Scientist: The target is a RelE/ParE family toxin of a type II toxin-antitoxin system from Pseudomonadota: MRISLSADAQRELEEGAVFYARHANRLIADAFISEFDRSAKLLIEYPELGSIWRRKTRRLPLRRFPYSIVYFVRETEVRVVAVAHHRRRPGFWRGRS

The starting antibody Fv is: VH: EVQLVESGGGLVQPGGSLRLSCAASGLTPFYDYLRWVRQAPGKGLEWVSLITYNGKIKYADSVKGRFIISRHNSKNILYLQMNSLRAEDTAVYFCARSWLVYSIEVWGQGTAVTVSA VL: DIQLTQSPSFLSASVGDRVTITCRASQGISYNFAWYQQKPGRAPKLLIYAGDLLQSGVPSRFSGSGSGTVFTLTISSLQPEDFATYYCQQSSGYTLTFGQGTKLEIK

Predicted complex (target, then binder):
């Protein structure tokens, strides 16, 4: 089982990391990235760990950060379509693949 | 304490092949974005290629179709297979680790590649 | 593709001077911008990342600023160890683009 990020999801991860680096410090930004990494590794082993969400996606909240991994499971792949801040409207990832 | 050590550079004829290696030591979190960057003699820096831990691969247009980046995750070795080499590929090749897709924070010392008849 | 043009290409200055190097992008970019210092025969060294953040271990006389299409690197009081070649860099998706470099020499 492999994991991949859509271009939008990758951008959202990077924007989140830069946000924390600029508005907190580099240590908090790295903690955010490490938490994403930990959660992504769990999804590789347990693809159905996230709750069923909108549009046949699943949602796994990050620890200690107001973000969630929004993804769907393919035959050999966990596809992350968003790294979504909890303040964003549910379903904003409509049409992503 | 992250270190990157390149090897495999040398002299090669046009049309030849060469494989560069980069041994990485230190922590290797999931978000390690490994790259090759080159610098021709007396010239500026040129990004060559990227591989992510989860296997996303990208190439500069100038090397696409000729160069193949790969990594051995358990040994933390990055490779660059360079085929159909041209004179303009002559450069010092740096192994690099970036903070996500952004800035390069760790550079190797480089390995020199010379392509000439 | 985004092109980066540095100015000046060559700069001569005295110890103690305030030095500014400019990098112009062919289209607008956000915080995915960095500055590097490179001395002859050595690998580059990161100075500024994410637009204007100072890398750990870099002296505070270095600063970055700018947004949109124009970014600057400033050395507030030039030191003898600062003459080197300086490169700007942006990232777009997974690709990196570097400026052509600015060579800074001591008068």
């Amino acid at each position: 089982m492999r994991i991949s990020l859509s271009a939008d999801a990758q951008r959202e991860l990077e924007e989140g990391a830069v946000f924390y680096a600029r508005h907190a410090n580099r240590l908090i930004a790295d903690a955010f990235i490490s938490e994403f990494d930990r959660s992504a590794k769990l999804l590789i082993e347990y693809p159905e760990l996230g709750s069923i969400w909108r549009r046949k996606t699943r949602r796994l909240p990050l620890r200690r950060f107001p973000y969630s991994i929004v993804y769907f499971v393919r035959e050999t792949e966990v596809r992350v379509v968003a790294v979504a801040h909890h303040r964003r409207r549910p379903g904003f990832w409509r049409g992503r693949s | 304490e992250v270190q990157l050590v390149e090897s495999g550079g040398g002299l090669v004829q046009p049309g030849g092949s060469l494989r560069l290696s980069c041994a990485a030591s230190g922590l290797t979190p999931f978000y390690d974005y490994l790259r090759w960057v080159r610098q021709a003699p007396g010239k500026g820096l040129e990004w060559v290629s990227l591989i992510t831990y989860n296997g996303k691969i990208k190439y500069a247009d100038s090397v696409k179709g000729r160069f193949i980046i790969s990594r051995h995750n358990s040994k933390n070795i990055l490779y660059l297979q360079m085929n159909s080499l041209r004179a303009e590929d002559t450069a010092v090749y740096f192994c690099a680790r970036s903070w996500l897709v952004y800035s390069i924070e760790v550079w190797g010392q480089g390995t020199a590649v010379t392509v000439s008849a | 593709d985004i092109q980066l043009t540095q100015s000046p290409s060559f700069l001569s200055a005295s110890v103690g001077d305030r030095v500014t190097i400019t990098c112009r992008a062919s289209q607008g970019i956000s915080y995915n911008f960095a500055w590097y210092q490179q001395k002859p025969g050595r690998a580059p060294k990161l100075l500024i990342y994410a637009g204007d953040l100072l890398q750990s271990g870099v002296p505070s006389r270095f600063s970055g600023s700018g947004s949109g299409t124009v970014f600057t690197l400033t050395i507030s009081s030039l030191q003898p160890e600062d003459f080197a070649t300086y490169y700007c860099q942006q990232s777009s998706g997974y690709t990196l683009t570097f400026g052509q470099g600015t060579k800074l020499e001591i008068k």

Where does it sit?

Colleague: Against two helical stretches, around E14 and I33, and a strand at I3 to L5. All structures and outcomes here are model predictions and may not reflect real binding. Numbering is sequential along each chain. Binder residues carry VH or VL, and the rest are the target's.

Scientist: In the first trial, do VH V101H and VL A50Q improve or worsen predicted binding?

Colleague: Neither; they look neutral, so the start remains the working design. VH H101 adds a hydrogen bond to E14, which valine only rests against. VL Q50 keeps the backbone bond to R22 and reaches V18. Extra contacts don't guarantee a gain.

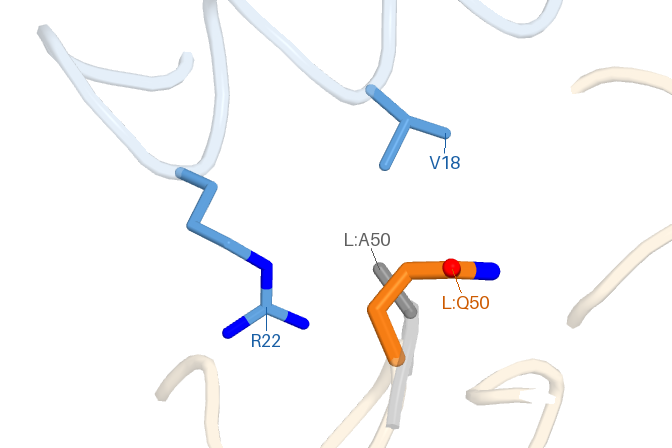
VL A50Q near V18 and R22, with the old side chain gray, the new one orange and target residues blue. These views use one predicted model apiece and draw its polar contacts as dashes; the text goes by what most predictions agree on, which may be fewer bonds.

Scientist: Consider VH Y102S with VL Y49T. Do they raise, lower or preserve predicted binding?

Colleague: They lower it sharply. VH Y102 lies against E14 and V18 and hydrogen-bonds to the E14 backbone, while VL Y49 grazes R26. The variant has no reliable placement, perhaps because both replacements cover much less surface.

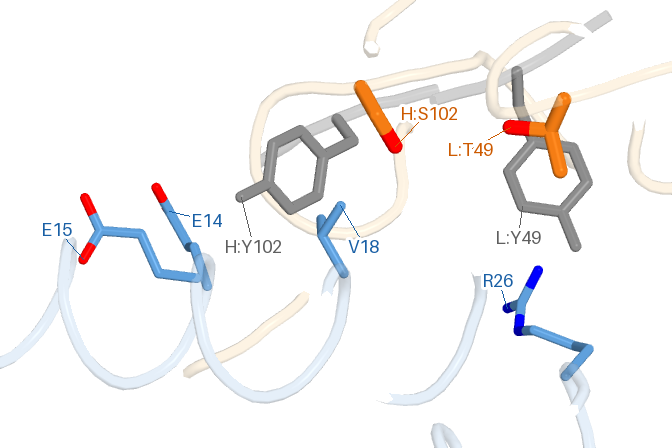
VH Y102S and VL Y49T, with E14, E15, V18 and R26.

Scientist: Are VH Y102P and VL L53R bad news for binding?

Colleague: Yes, very bad in the prediction, which finds no convincing pose. Proline removes the ring covering E14 and V18 and constrains the loop. Arginine brings positive charge where leucine rests on A21 and R22. Either could be responsible.

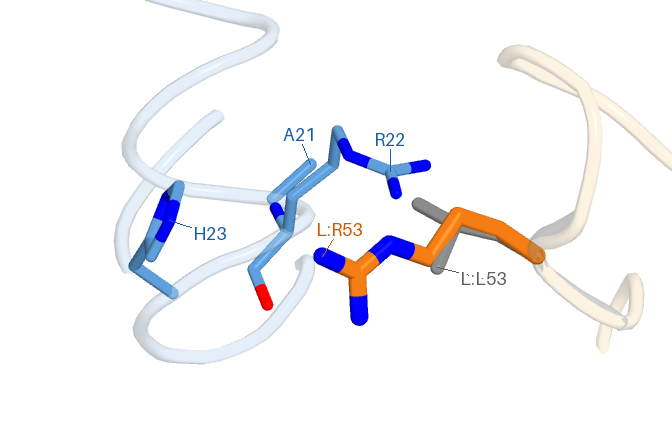
VL L53R overlaid on the working design's pose, near A21, R22 and H23.

Scientist: Tell me plainly whether VH V101S and VL N32R help or harm.

Colleague: They help predicted binding, and both enter the working design. VH S101 hydrogen-bonds to E14 through side chain and backbone, replacing valine's nonpolar contact. VL R32 just reaches E14, whereas asparagine has no stable contact. A hydroxyl and a positive charge plausibly suit that acid, though I can't divide the credit.

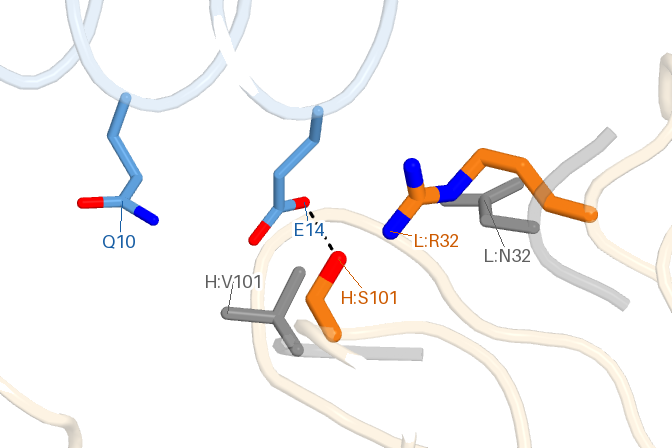
VH V101S and VL N32R, with Q10 and E14.

Scientist: True or false: VH N54K with VH E105K strengthens predicted binding.

Colleague: False; it gets much weaker, and the model cannot place the binder reliably. VH N54 only skims I3 to L5, but VH E105 forms a salt bridge with R26. Turning that attraction into repulsion is the likelier cause.

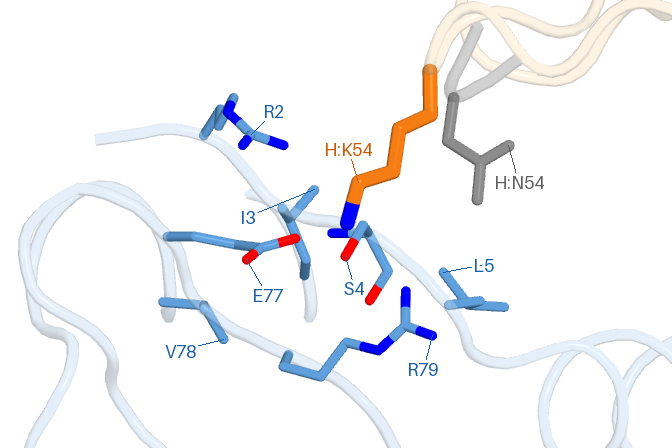
VH N54K overlaid on the working design's pose, near I3, S4 and L5.

Scientist: Evaluate the effect of VH P29L and VH Y31F on affinity.

Colleague: Predicted affinity increases, and both are carried forward. VH L29 settles against D37, which proline only brushes. VH residue 31 moves from I33 to I3, L5, F36, D37 and A40, a largely nonpolar patch that may favor a ring without a hydroxyl. VH F30 gains K41 and I44, and both phenylalanines bond to D37 through their backbones, although VH Y102 loses its hydrogen bond.

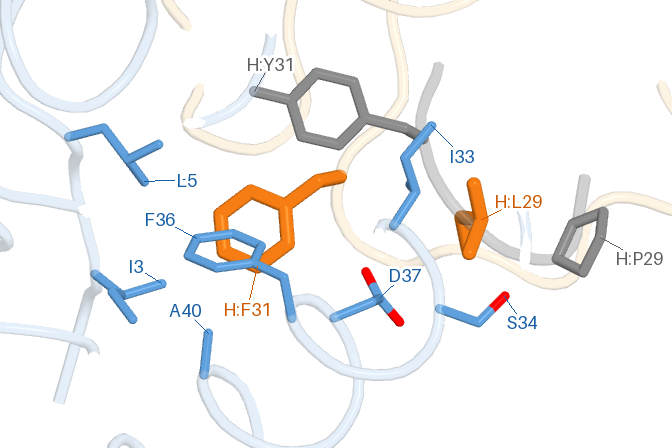
VH Y31F and VH P29L, with I3, L5, I33, F36, D37 and A40.

Scientist: Do VH L29I and VL L53N improve or worsen binding?

Colleague: They worsen it greatly in the model. VH I29 loosens from D37, and VH F30 shifts toward L5 and F36, giving up K41, I44 and its D37 bond. Branching near the backbone may disturb the loop. Polar VL N53 also retains only a trace of leucine's contact with A21 and R22.

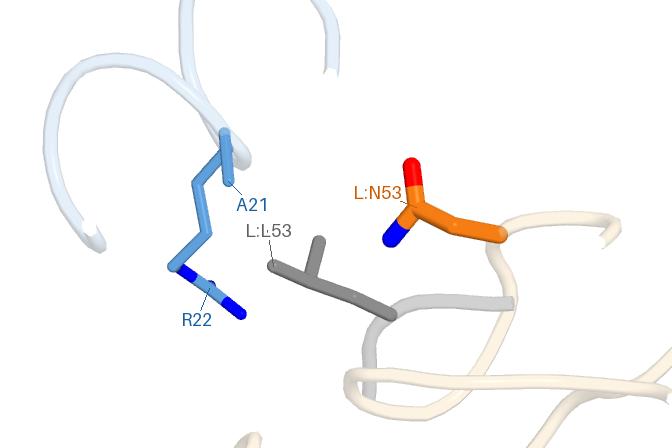
VL L53N beside A21 and R22.

Scientist: Consider VH W99L with VL Y31I. What happens to predicted binding?

Colleague: It drops steeply. Tryptophan spans A17, V18, R26 and I33 and hydrogen-bonds to D30; leucine keeps only I33. The VH E105 salt bridge goes too. VL I31 meets V18 more closely than tyrosine does, but the lost ring coverage seems to outweigh that.

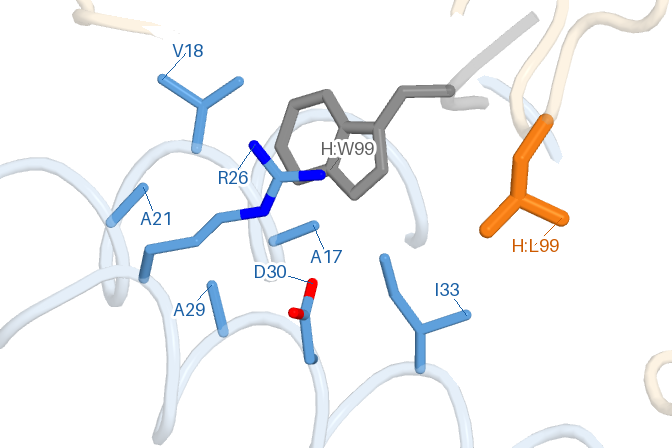
VH W99L, with A17, V18, R26, D30 and I33.

Scientist: Are VH Y53W and VH G55H bad news?

Colleague: No, they are predicted to be neither good nor bad, and neither is kept. Tyrosine skims the strand, whereas VH W53 rests on L5 and hydrogen-bonds to the I3 backbone. VH residue 55 stays clear of the target. The contacts don't explain the lack of gain.

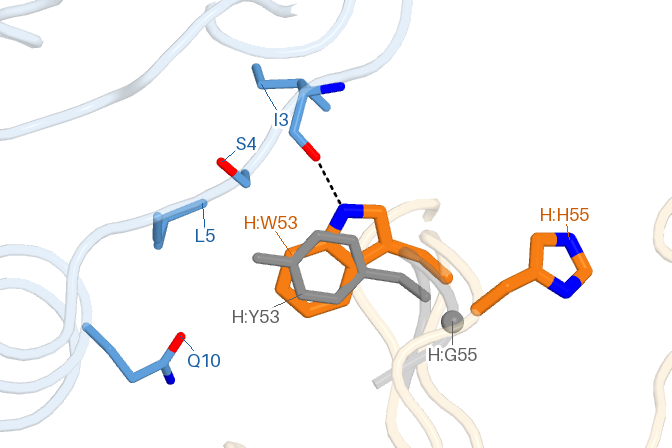
VH Y53W and VH G55H, with I3, S4, L5 and Q10.

Scientist: Do VH L100Y and VL Y49G help or harm?

Colleague: They harm predicted binding badly. VH L100 fits against E14, A17 and I33; tyrosine keeps E14 and reaches L13 but loses the other two. VH L29 and VH F30 also lose contacts with D37, suggesting that the bulk shifts the binder. Glycine removes the light touch of VL Y49 on A21 and R26.

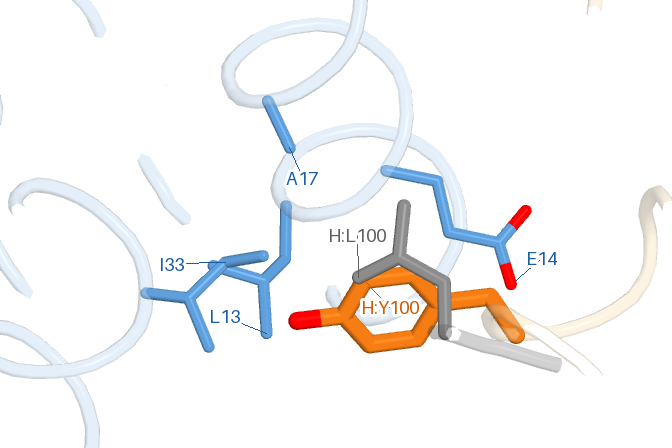
VH L100Y among L13, E14, A17 and I33.

Scientist: True or false: VL Y31P with VL L53S strengthens binding.

Colleague: False; predicted binding gets weaker. VL residue 31 is marginal at V18 and R22 before and after. The clearer change is that small, polar serine loses leucine's close fit against A21 and R22, even as VL Y49 moves onto R26.

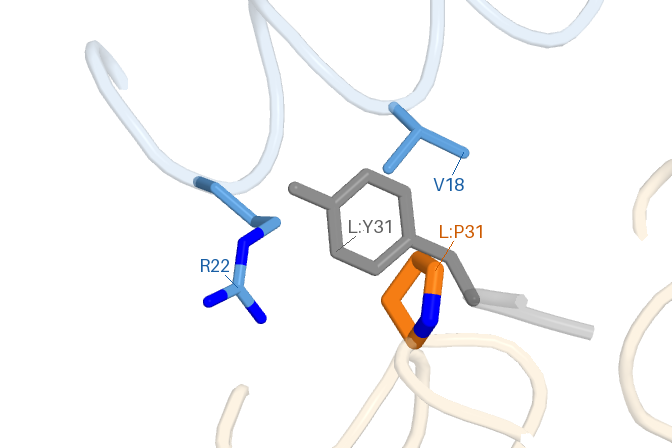
VL Y31P near V18 and R22.

Scientist: Evaluate VH L100I with VL Y49F.

Colleague: Predicted affinity decreases. Isoleucine retains E14 but loses A17 and I33, so shape seems to matter beyond hydrophobicity. VL F49 sits closer to A21 than tyrosine does, yet VH W99 loses V18 and its D30 bond, and VL A50 its R22 bond.

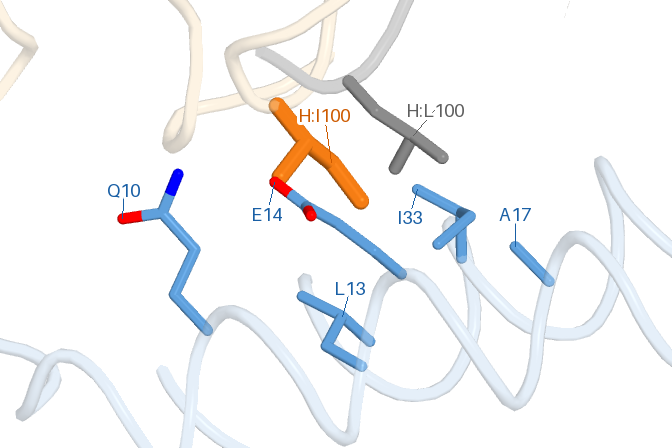
VH L100I, with Q10, L13, E14, A17 and I33.

Scientist: Do VH W99F and VH Y102M improve or worsen binding?

Colleague: They improve it in the prediction, and both join the working design. VH F99 keeps I33 and reaches L13, giving up tryptophan's other contacts, so the D30 bond appears dispensable. VH M102 keeps E14 and adds A17. VH L100 leaves I33 for Q10, and the VH S101 side chain switches from E14 to Q10. A compact ring and a flexible neighbor may fit better between the helices.

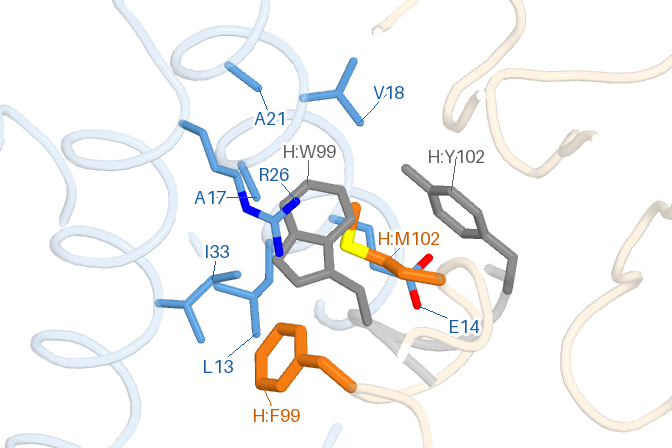
VH W99F and VH Y102M, with L13, E14, A17, V18 and I33.

Scientist: Consider VL Y31L with VL Y49N. Is predicted binding raised, lowered or preserved?

Colleague: Lowered, by a lot. In this working design, VL Y31 covers R11, E14, E15 and V18 and hydrogen-bonds to E14. Leucine holds only E15 and V18 and has no hydroxyl to offer. VL N49 loses tyrosine's contact with A21.

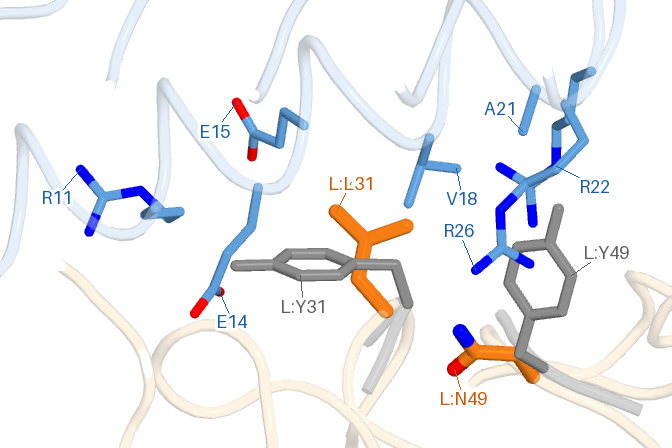
VL Y31L and VL Y49N, with R11, E14, E15, V18 and A21.

Scientist: Are VH F30L and VL L96F bad news?

Colleague: No, predicted binding is about the same, and the working design stands. VH L30 trades I3 for A40 while keeping K41, I44 and the backbone bond to D37, so a ring seems optional here. VL residue 96 makes no lasting contact either way.

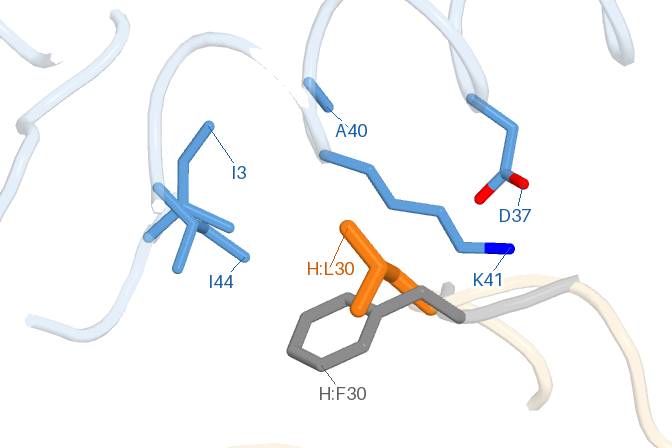
VH F30L, with I3, D37, A40, K41 and I44.

Scientist: Do VH T28I and VH Y33E help or harm?

Colleague: Neither, really, by the prediction, so they aren't adopted. VH T28 loses its backbone bond to K41, VH Y33 loses its hydrogen bond to Q10, and VH L29 leaves I33. The replacements make no stable contacts, which suggests these interactions are expendable.

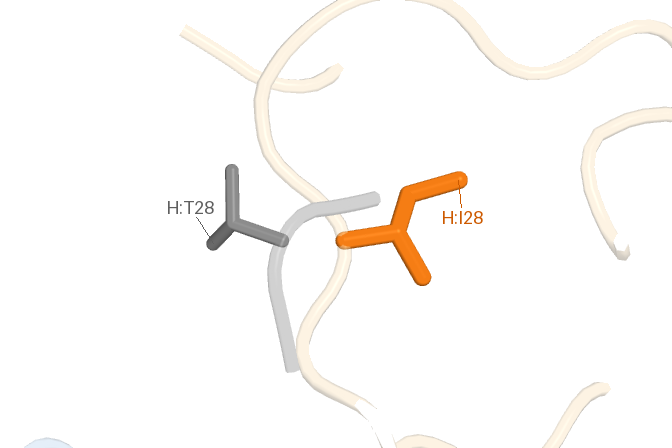
VH T28I, with no target residue near enough to draw.

Scientist: Which design is best overall?

Colleague: The one with VH P29L, Y31F, W99F, V101S and Y102M, plus VL N32R. Its interface is confidently modelled, and it is predicted to bind far better than the start.

Its sequence is: VH: EVQLVESGGGLVQPGGSLRLSCAASGLTLFFDYLRWVRQAPGKGLEWVSLITYNGKIKYADSVKGRFIISRHNSKNILYLQMNSLRAEDTAVYFCARSFLSMSIEVWGQGTAVTVSA VL: DIQLTQSPSFLSASVGDRVTITCRASQGISYRFAWYQQKPGRAPKLLIYAGDLLQSGVPSRFSGSGSGTVFTLTISSLQPEDFATYYCQQSSGYTLTFGQGTKLEIK

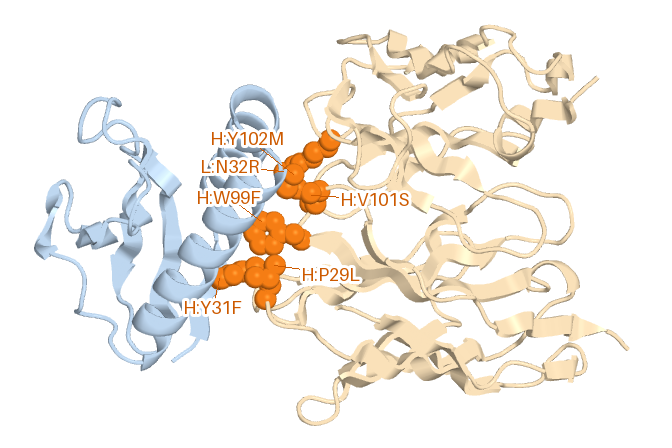
The final complex, with the target pale blue, the binder pale orange and side chains differing from the start as orange spheres.

Scientist: What does this target want from a binder?

Colleague: The predictions favor the following, bearing in mind that every mutation comes paired with another. The patch around I3, L5, F36 and I44 suits hydrophobic side chains: leucine at VH 29, phenylalanine or leucine at VH 30, and phenylalanine at VH 31, with backbone bonds to D37. The surface spanning L13, E14, A17 and I33 suits phenylalanine at VH 99, leucine at VH 100 and methionine at VH 102.

E14 favors polar partners: VH S101, VL Y31 and VL R32, which forms a salt bridge with it in the final design. VL Y49 and VL L53 cover A21, while the acids VL D52 and VH E105 pair with R22 and R26.

The predictions argue against positive charge facing those arginines, small or polar substitutes at VL 49 and VL 53, and serine or proline at VH 102. They also disfavor losing the ring at VH 99 or VL 31, and reshaping the leucines at VH 29 and VH 100.